# Mutating a nanobody against a guanylate kinase-like domain

Target, a guanylate kinase-like domain-containing protein from Actinomycetota: MKLLVIIGPSGSGKSAAMRELQARGRIAVTPSWTTRPRRADESEATVEHRFVDDAEFDRLLNEGFFLQTISLFGHRYGMPPVEQPSGGVIPTIMMRAPRLNLVDEHYPEHVVYQIEAPFEEARARILAAGGIAEDDIRVTGWKEERALGEQLADRVIKATGSGPRLIEIIERALSEDFGSERGSP

Starting nanobody, numbered sequentially: QVQLVETGGGLVQAGGSLRLSCAASGNTKYIVTMGWFRQAPGKQRELVAAINIVGDTKYADSVKGRFTISRDNTKGSVYLQMNSLKPEDTAVYYCAASENLNSPENMDYWGRGTQVTVSS

Backbone model:
Amino acid sequence: MKLLVIIGPSGSGKSAAMRELQARGRIAVTPSWTTRPRRADESEATVEHRFVDDAEFDRLLNEGFFLQTISLFGHRYGMPPVEQPSGGVIPTIMMRAPRLNLVDEHYPEHVVYQIEAPFEEARARILAAGGIAEDDIRVTGWKEERALGEQLADRVIKATGSGPRLIEIIERALSEDFGSERGSP
Amino acid sequence: QVQLVETGGGLVQAGGSLRLSCAASGNTKYIVTMGWFRQAPGKQRELVAAINIVGDTKYADSVKGRFTISRDNTKGSVYLQMNSLKPEDTAVYYCAASENLNSPENMDYWGRGTQVTVSS
């Protein structure tokens, strides 16, 4: 299995891009389960997370559903094993750059794309989301996360302009790394 | 598994200078921050200086203007240039490194330390 791993600091539009590529049948995103409350700006159709309460998380944990779990700022995150989709669909996860060691441990064949926007655009989007303060790690650690991801990623994709343009850029990269369309290796 | 090795400690007269070096080895690709801490006898270990992956620095007030932290991105090394040394700078100096974002005081890895002694 050749896994696609999407990283990048917050505010780049990567979740919307991944949702569109999944809707087109190009990728299949395995979400992380989290006890973090869904934010007002997060769609119920988000591909990045499945939001659960503590009881549901405990049930899944006790059943051995998760491959890995972490706690971050009072909330838990867990991800089940990634399974190969049918039909040449690219298995995909979204992750933070500091957590890429988990991918190296479990998925030796993978390609890492960092999707990033300019800092001030990203910062504006993060702060506009509501309930996110200037001292939130998504703001205060943004530049460090970008720099770490640039060192670790196989490709760095600059998210400028519109969502359709970002999709086009990602699709070209996928064609080069995974093949042009369904039925390619 | 990151290992940190300090060099450059020693005895120096007040007003003098020393340069500390720290070499990191092992799985260093996730290191975000490196820094120097010091501990004098009978005192708590304190942050002296830190530098992160983007070049931002932080200094203890007691060393500002006298000490300079720097890094060599190609070697994965961090350095502490200590000028205008005072007897109160006498301590064991520890190199430290972190994989945590925006956390210069929360270090994951520590060196064994090197003694710096400043005589009158």
């Amino acid at each position: 299995m050749k896994l696609l791993v999407i990283i990048g600091p917050s505010g780049s539009g990567k979740s919307a891009a991944m949702r569109e590529l999944q809707a087109r049948g190009r990728i299949a995103v395995t979400p992380s389960w989290t006890t973090r409350p869904r934010r007002a700006d997060e769609s119920e159709a988000t591909v990045e997370h499945r939001f659960v309460d503590d009881a549901e998380f405990d049930r899944l944990l006790n059943e051995g559903f998760f491959l890995q779990t972490i706690s971050l700022f009072g909330h838990r995150y867990g991800m089940p094993p990634v399974e190969q989709p049918s039909g040449g669909v690219i298995p995909t996860i979204m992750m933070r750059a500091p957590r890429l060691n988990l991918v190296d441990e479990h998925y030796p064949e993978h390609v890492v794309y960092q999707i990033e926007a300019p800092f001030e655009e990203a910062r504006a989007r993060i702060l506009a989301a509501g309930g996110i303060a200037e001292d939130d790690i998504r703001v205060t650690g943004w530049k460090e996360e970008r720099a770490l991801g640039e060192q670790l990623a196989d490709r760095v994709i600059k998210a400028t302009g519109s969502g359709p343009r970002l999709i086009e850029i990602i699709e070209r990269a996928l064609s080069e790394d995974f093949g042009s369309e369904r039925g390619s290796p | 598994q990151v290992q940190l090795v300090e060099t450059g400690g020693g005895l120096v007269q007040a007003g003098g200078s020393l340069r500390l070096s720290c070499a990191a080895s092992g799985n260093t690709k996730y290191i975000v921050t490196m820094g120097w801490f010091r501990q004098a006898p009978g005192k708590q270990r304190e942050l002296v200086a830190a530098i992160n992956i983007v070049g931002d620095t932080k200094y203890a007030d007691s060393v500002k203007g006298r000490f300079t932290i720097s890094r060599d991105n190609t070697k994965g090394s961090v350095y502490l240039q200590m000028n205008s040394l005072k007897p109160e700078d006498t301590a064991v100096y520890y190199c430290a490194a972190s994989e945590n974002l925006n956390s210069p005081e929360n270090m994951d890895y520590w060196g064994r330390g090197t003694q710096v002694t400043v005589s009158s």

All structures and outcomes here are computed predictions, not laboratory measurements.

## Step 1

Q: What does K29->M + Y30->Q + N52->L + I53->L do to the starting design, our first reference? In CDR1, K29 forms a salt bridge with target D104, and Y30 lies against target L100, N101 and L152. In CDR2, N52 hydrogen-bonds to target E144, and I53 rests on the same helix.

A: The modelled interaction gets far weaker, with no reliable placement. Lost polar bonds may contribute, but no single mutation can be blamed.

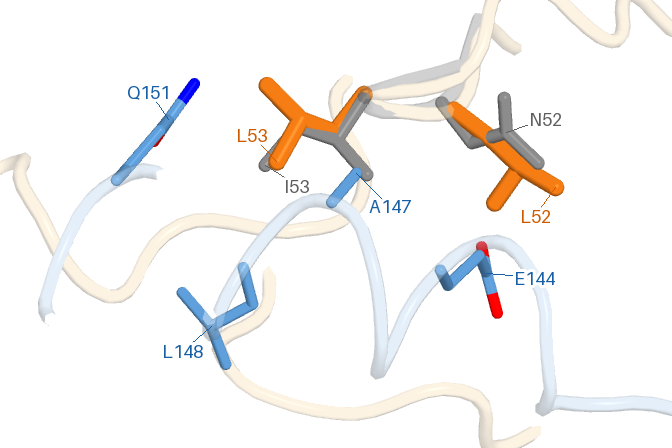
I53->L and N52->L, overlaid on the reference pose near target E144, A147, L148 and Q151, with old side chains gray, new ones orange and target residues blue. These views use one predicted model apiece and draw its polar contacts as dashes; only those that persist from model to model count as bonds in the text.

## Step 2

Q: Binder T33 grazes target E144, while N52 hydrogen-bonds to it. How does T33->I + N52->K fare?

A: Predicted binding weakens sharply, and the pose is uncertain. Lysine complements glutamate's charge, but may be too long here.

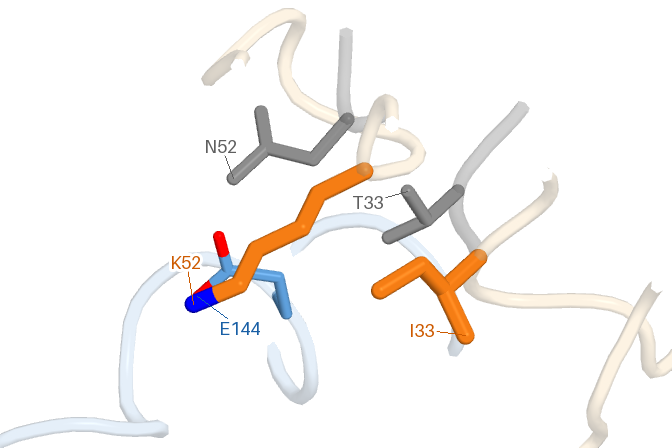
N52->K and T33->I beside target E144.

## Step 3

Q: What follows from K29->R + V54->A? K29 contacts target D104 and L152, and V54 leans on target K143.

A: The modelled interaction gets stronger, making this the reference. R29 keeps L152 and hydrogen-bonds through its backbone to target Q151, though the salt bridge is absent. A54 still reaches K143. Either mutation might improve the fit.

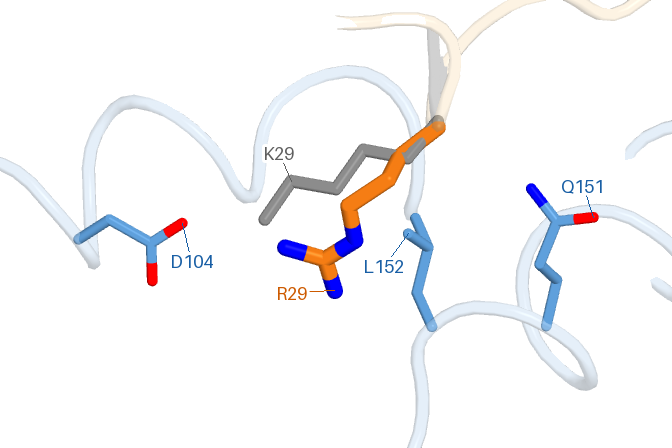
K29->R with target D104, Q151 and L152.

## Step 4

Q: What about N52->D + I53->L + A54->P + L101->T? The CDR2 residues cover target K143, E144, A147 and L148, while binder L101, in CDR3, nestles against target P98, I137, E144 and E145.

A: A much weaker modelled interaction results, without a dependable pose. Aspartate could repel E144, and threonine offers less nonpolar surface than leucine.

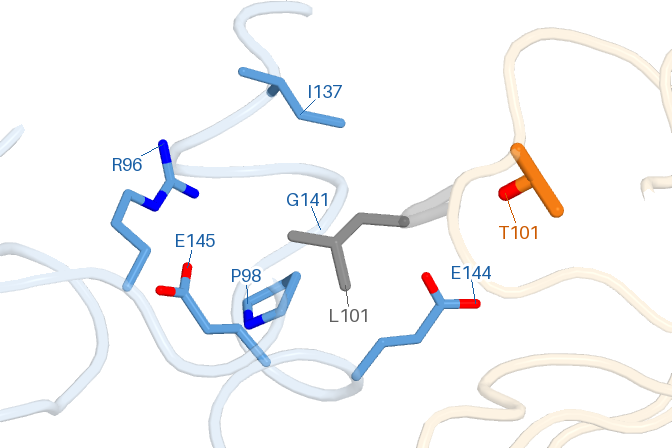
L101->T, overlaid on the reference pose near target P98, I137, E144 and E145.

## Step 5

Q: Binder Y30 touches target L100, N101 and L152, hydrogen-bonding to the N101 backbone, and binder N100 brushes target E144. What does Y30->T + N100->Q bring?

A: The modelled interaction becomes far weaker and the placement unclear. Threonine probably cannot match tyrosine's reach, though its effect is not isolated.

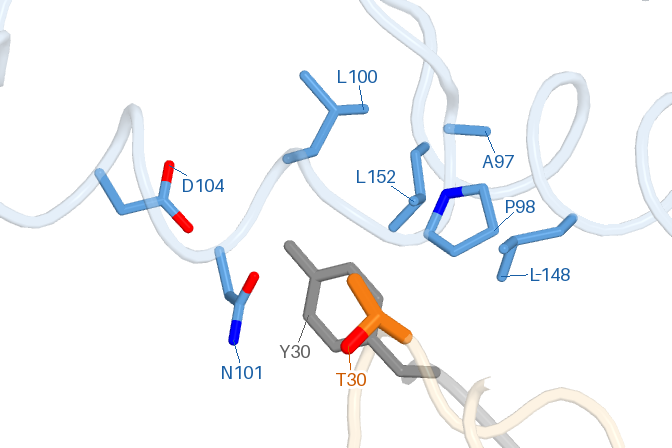
Y30->T with target L100, N101, D104 and L152.

## Step 6

Q: R29 meets target Q151 and L152, and Y30 spans target L100, N101 and L152. How does R29->W + Y30->W compare?

A: It is far weaker in the model, which settles on no pose. The bulky rings may crowd the site, and they remove a charge and a hydroxyl.

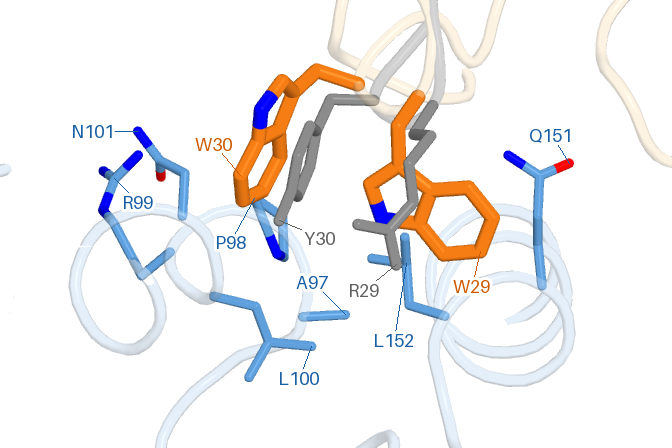
Y30->W and R29->W, overlaid on the reference pose near target L100, N101, Q151 and L152.

## Step 7

Q: What happens with Y30->P + V32->N + I53->Q + N102->V? Y30 holds the patch around target N101, V32 and I53 touch target E144, and binder N102 hydrogen-bonds to target T140 and, through its backbone, E144.

A: Predicted binding falls steeply, leaving no trustworthy pose. Losing the aromatic ring or making nonpolar contacts polar could each be responsible.

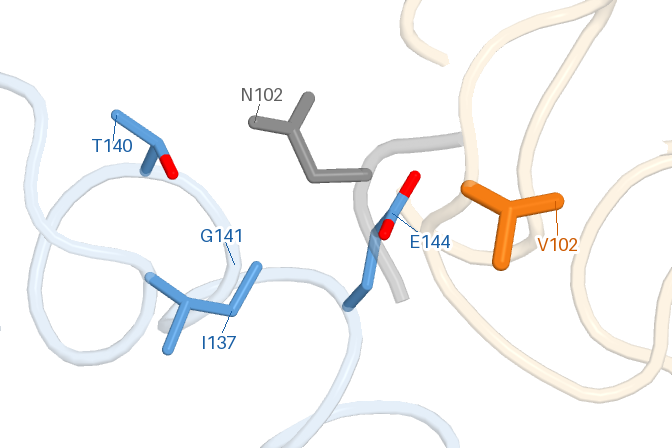
N102->V, overlaid on the reference pose near target I137, T140, G141 and E144.

## Step 8

Q: R29 lies against target L152, and A54 against target K143. Where does R29->G + A54->G lead?

A: To a far weaker modelled interaction with an unresolved pose. Glycine removes both side chains and may loosen the loops.

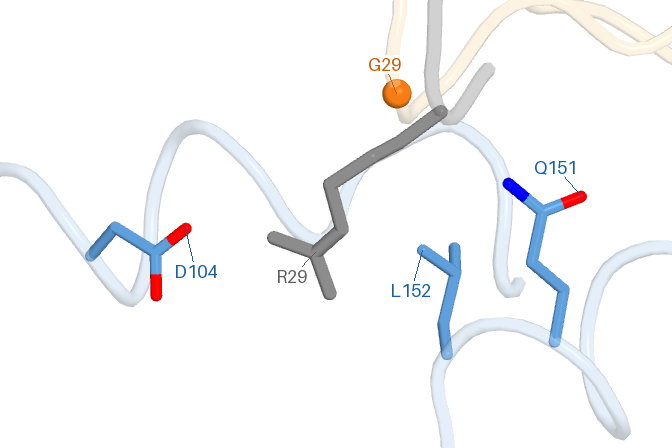
R29->G with target D104, Q151 and L152.

## Step 9

Q: Binder N100 skims target E144, and binder L101 reaches target P98, I137, E144 and E145. What comes of N100->S + L101->V?

A: The modelled interaction gets weaker. S100 makes no lasting contact, and V101 touches only target G141 and E144. Valine seems too short to reach P98 and I137.

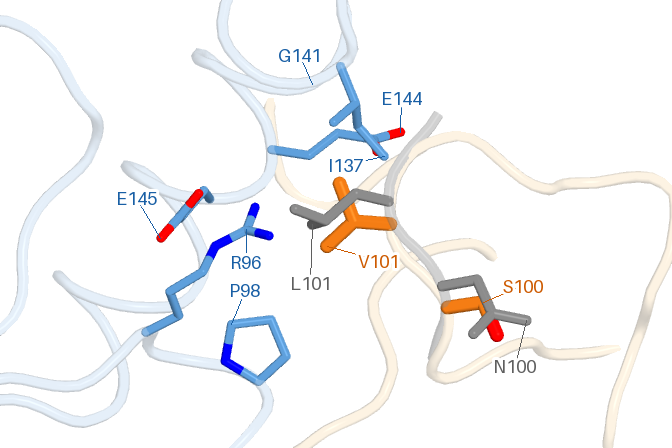
L101->V and N100->S near target P98, I137, G141 and E144.

## Step 10

Q: With N52 bonded to target E144 and A54 touching target K143, what does N52->Y + A54->G do?

A: It greatly weakens the modelled interaction, and no clear pose emerges. Tyrosine may be too large, but A54->G, shared with step 8, is also suspect.

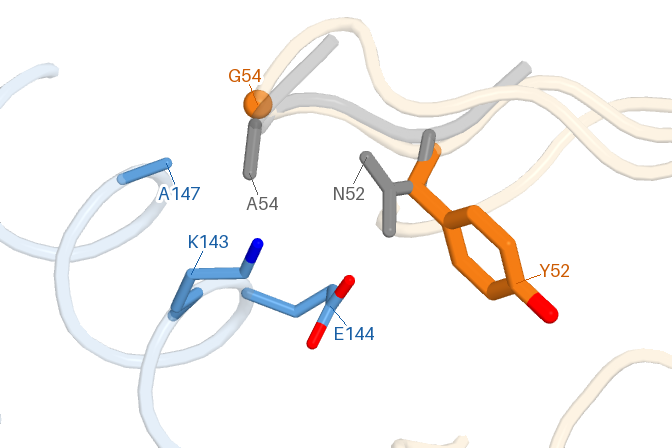
A54->G and N52->Y near target K143, E144 and A147.

## Step 11

Q: V32 rests on target E144, while binder E99 makes no consistent contact. What is the effect of V32->I + E99->L?

A: The modelled interaction strengthens, and this becomes the reference. I32 keeps E144 and adds target L148, plausibly through its extra carbon. L99 stays off the target, though removing a negative charge near an acidic surface could also help.

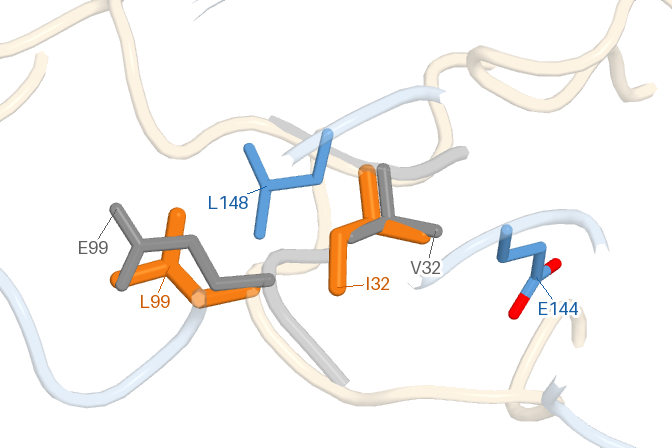
V32->I and E99->L with target E144 and L148.

## Step 12

Q: How does R29->M + Y30->L + A54->W + N102->S turn out? In this reference, R29 and Y30 both bond to target D104, A54 meets target K143, and N102 bonds to target T140 and E144.

A: Much weaker in the model, with the docking in doubt. Neither methionine nor leucine can replace the bonds to D104, and tryptophan may crowd K143.

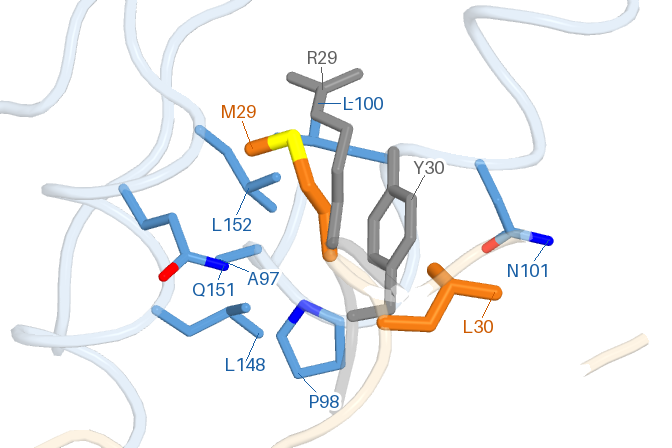
Y30->L and R29->M, overlaid on the reference pose near target L100, N101, Q151 and L152.

## Step 13

Q: I32 and I53 share target E144 and L148, A54 touches target K143, and binder N100 grazes E144. What results from I32->L + I53->V + A54->G + N100->D?

A: The modelled interaction is far weaker and lacks a credible pose. Altered shapes may spoil the fit around L148, while aspartate could repel E144.

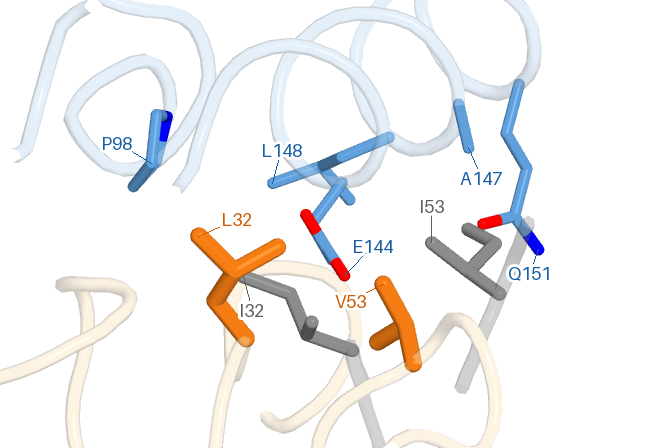
I53->V and I32->L near target E144, A147, L148 and Q151.

## Step 14

Q: What about N52->T + I53->L + A54->I + N102->S? N52 and N102 hydrogen-bond to target E144, I53 contacts target A147 and L148, and A54 meets target K143.

A: Again predicted binding gets much weaker, with no firm placement. Altered branching may disrupt how CDR2 sits on the helix, but the cause remains open.

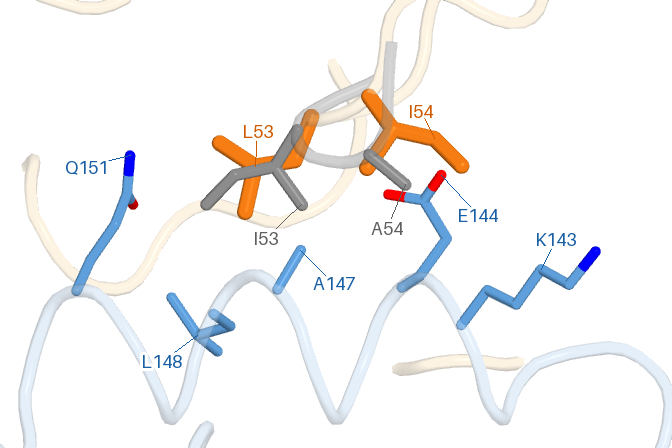
I53->L and A54->I near target K143, E144, A147 and L148.

## Step 15

Q: N52 bonds to target E144, and N102 to target T140 and E144, while binder D56 and P104 make no regular contact. What does N52->S + D56->R + N102->G + P104->F change?

A: A stronger modelled interaction makes this the reference. S52 keeps the E144 hydrogen bond, and A54 now touches E144 too. R56 forms a salt bridge with E144 and hydrogen-bonds to the T140 backbone. G102 only brushes target I137, and F104 has no stable contact. Arginine plausibly takes over from N102, though no variant tests it alone.

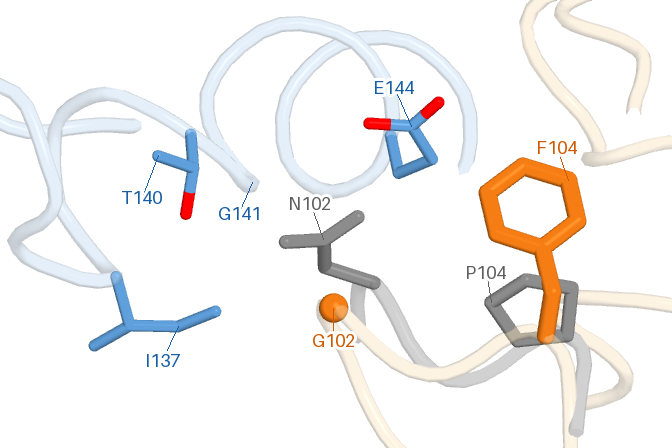
N102->G and P104->F near target I137, T140, G141 and E144.

## Step 16

Q: Binder N100 and S103 have no persistent contact in this reference. What does N100->T + S103->N do?

A: The modelled interaction is essentially unchanged, so the reference stays. Neither new residue engages the target, which likely explains the tolerance.

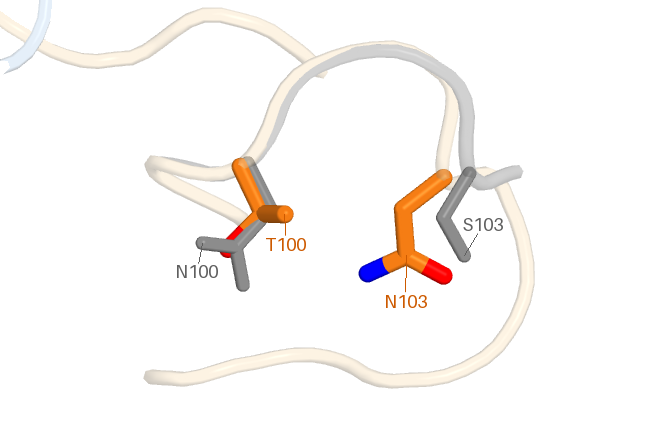
N100->T and S103->N, with no target residue close enough to draw.

## What this target wants

The best design comes from step 15 and carries K29->R + V32->I + N52->S + V54->A + D56->R + E99->L + N102->G + P104->F. Its modelled interaction is far stronger than the starting design's, and its interface is confidently predicted.

Final sequence: QVQLVETGGGLVQAGGSLRLSCAASGNTRYIITMGWFRQAPGKQRELVAAISIAGRTKYADSVKGRFTISRDNTKGSVYLQMNSLKPEDTAVYYCAASLNLGSFENMDYWGRGTQVTVSS

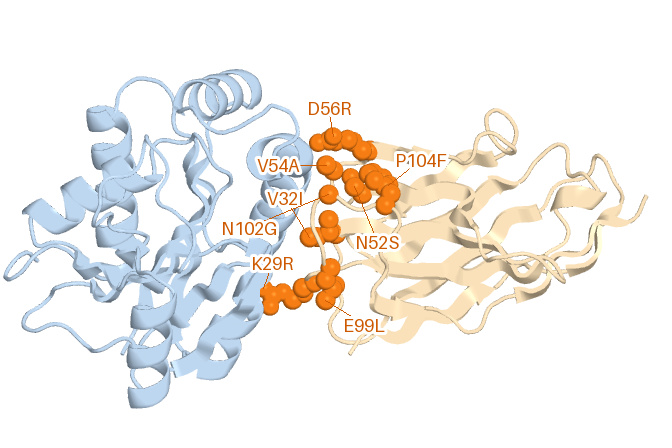
The final complex, with the target pale blue, the binder pale orange and side chains that differ from the start as orange spheres.

The predictions favor a binder that surrounds E144 on the target's mostly helical site. A small hydrogen-bonding residue at binder position 52 and an arginine at 56 complement its carboxylate. Isoleucines at 32 and 53 cover E144 and target L148, alanine at 54 fits against target K143, and leucine at 101 reaches target P98 and I137.

Beside target D104 and L152, the predictions favor a long, positive side chain at binder position 29 and tyrosine at 30, whose ring offers packing and whose hydroxyl offers hydrogen bonds. Binder positions 100 and 103 appear to accept modest polar swaps.

They disfavor replacing binder Y30 or I53, shortening L101, removing the charge at 29, placing glycine or bulk at 54, and placing large or acidic residues at 52. These mutations always came with others, so each warning is an inference.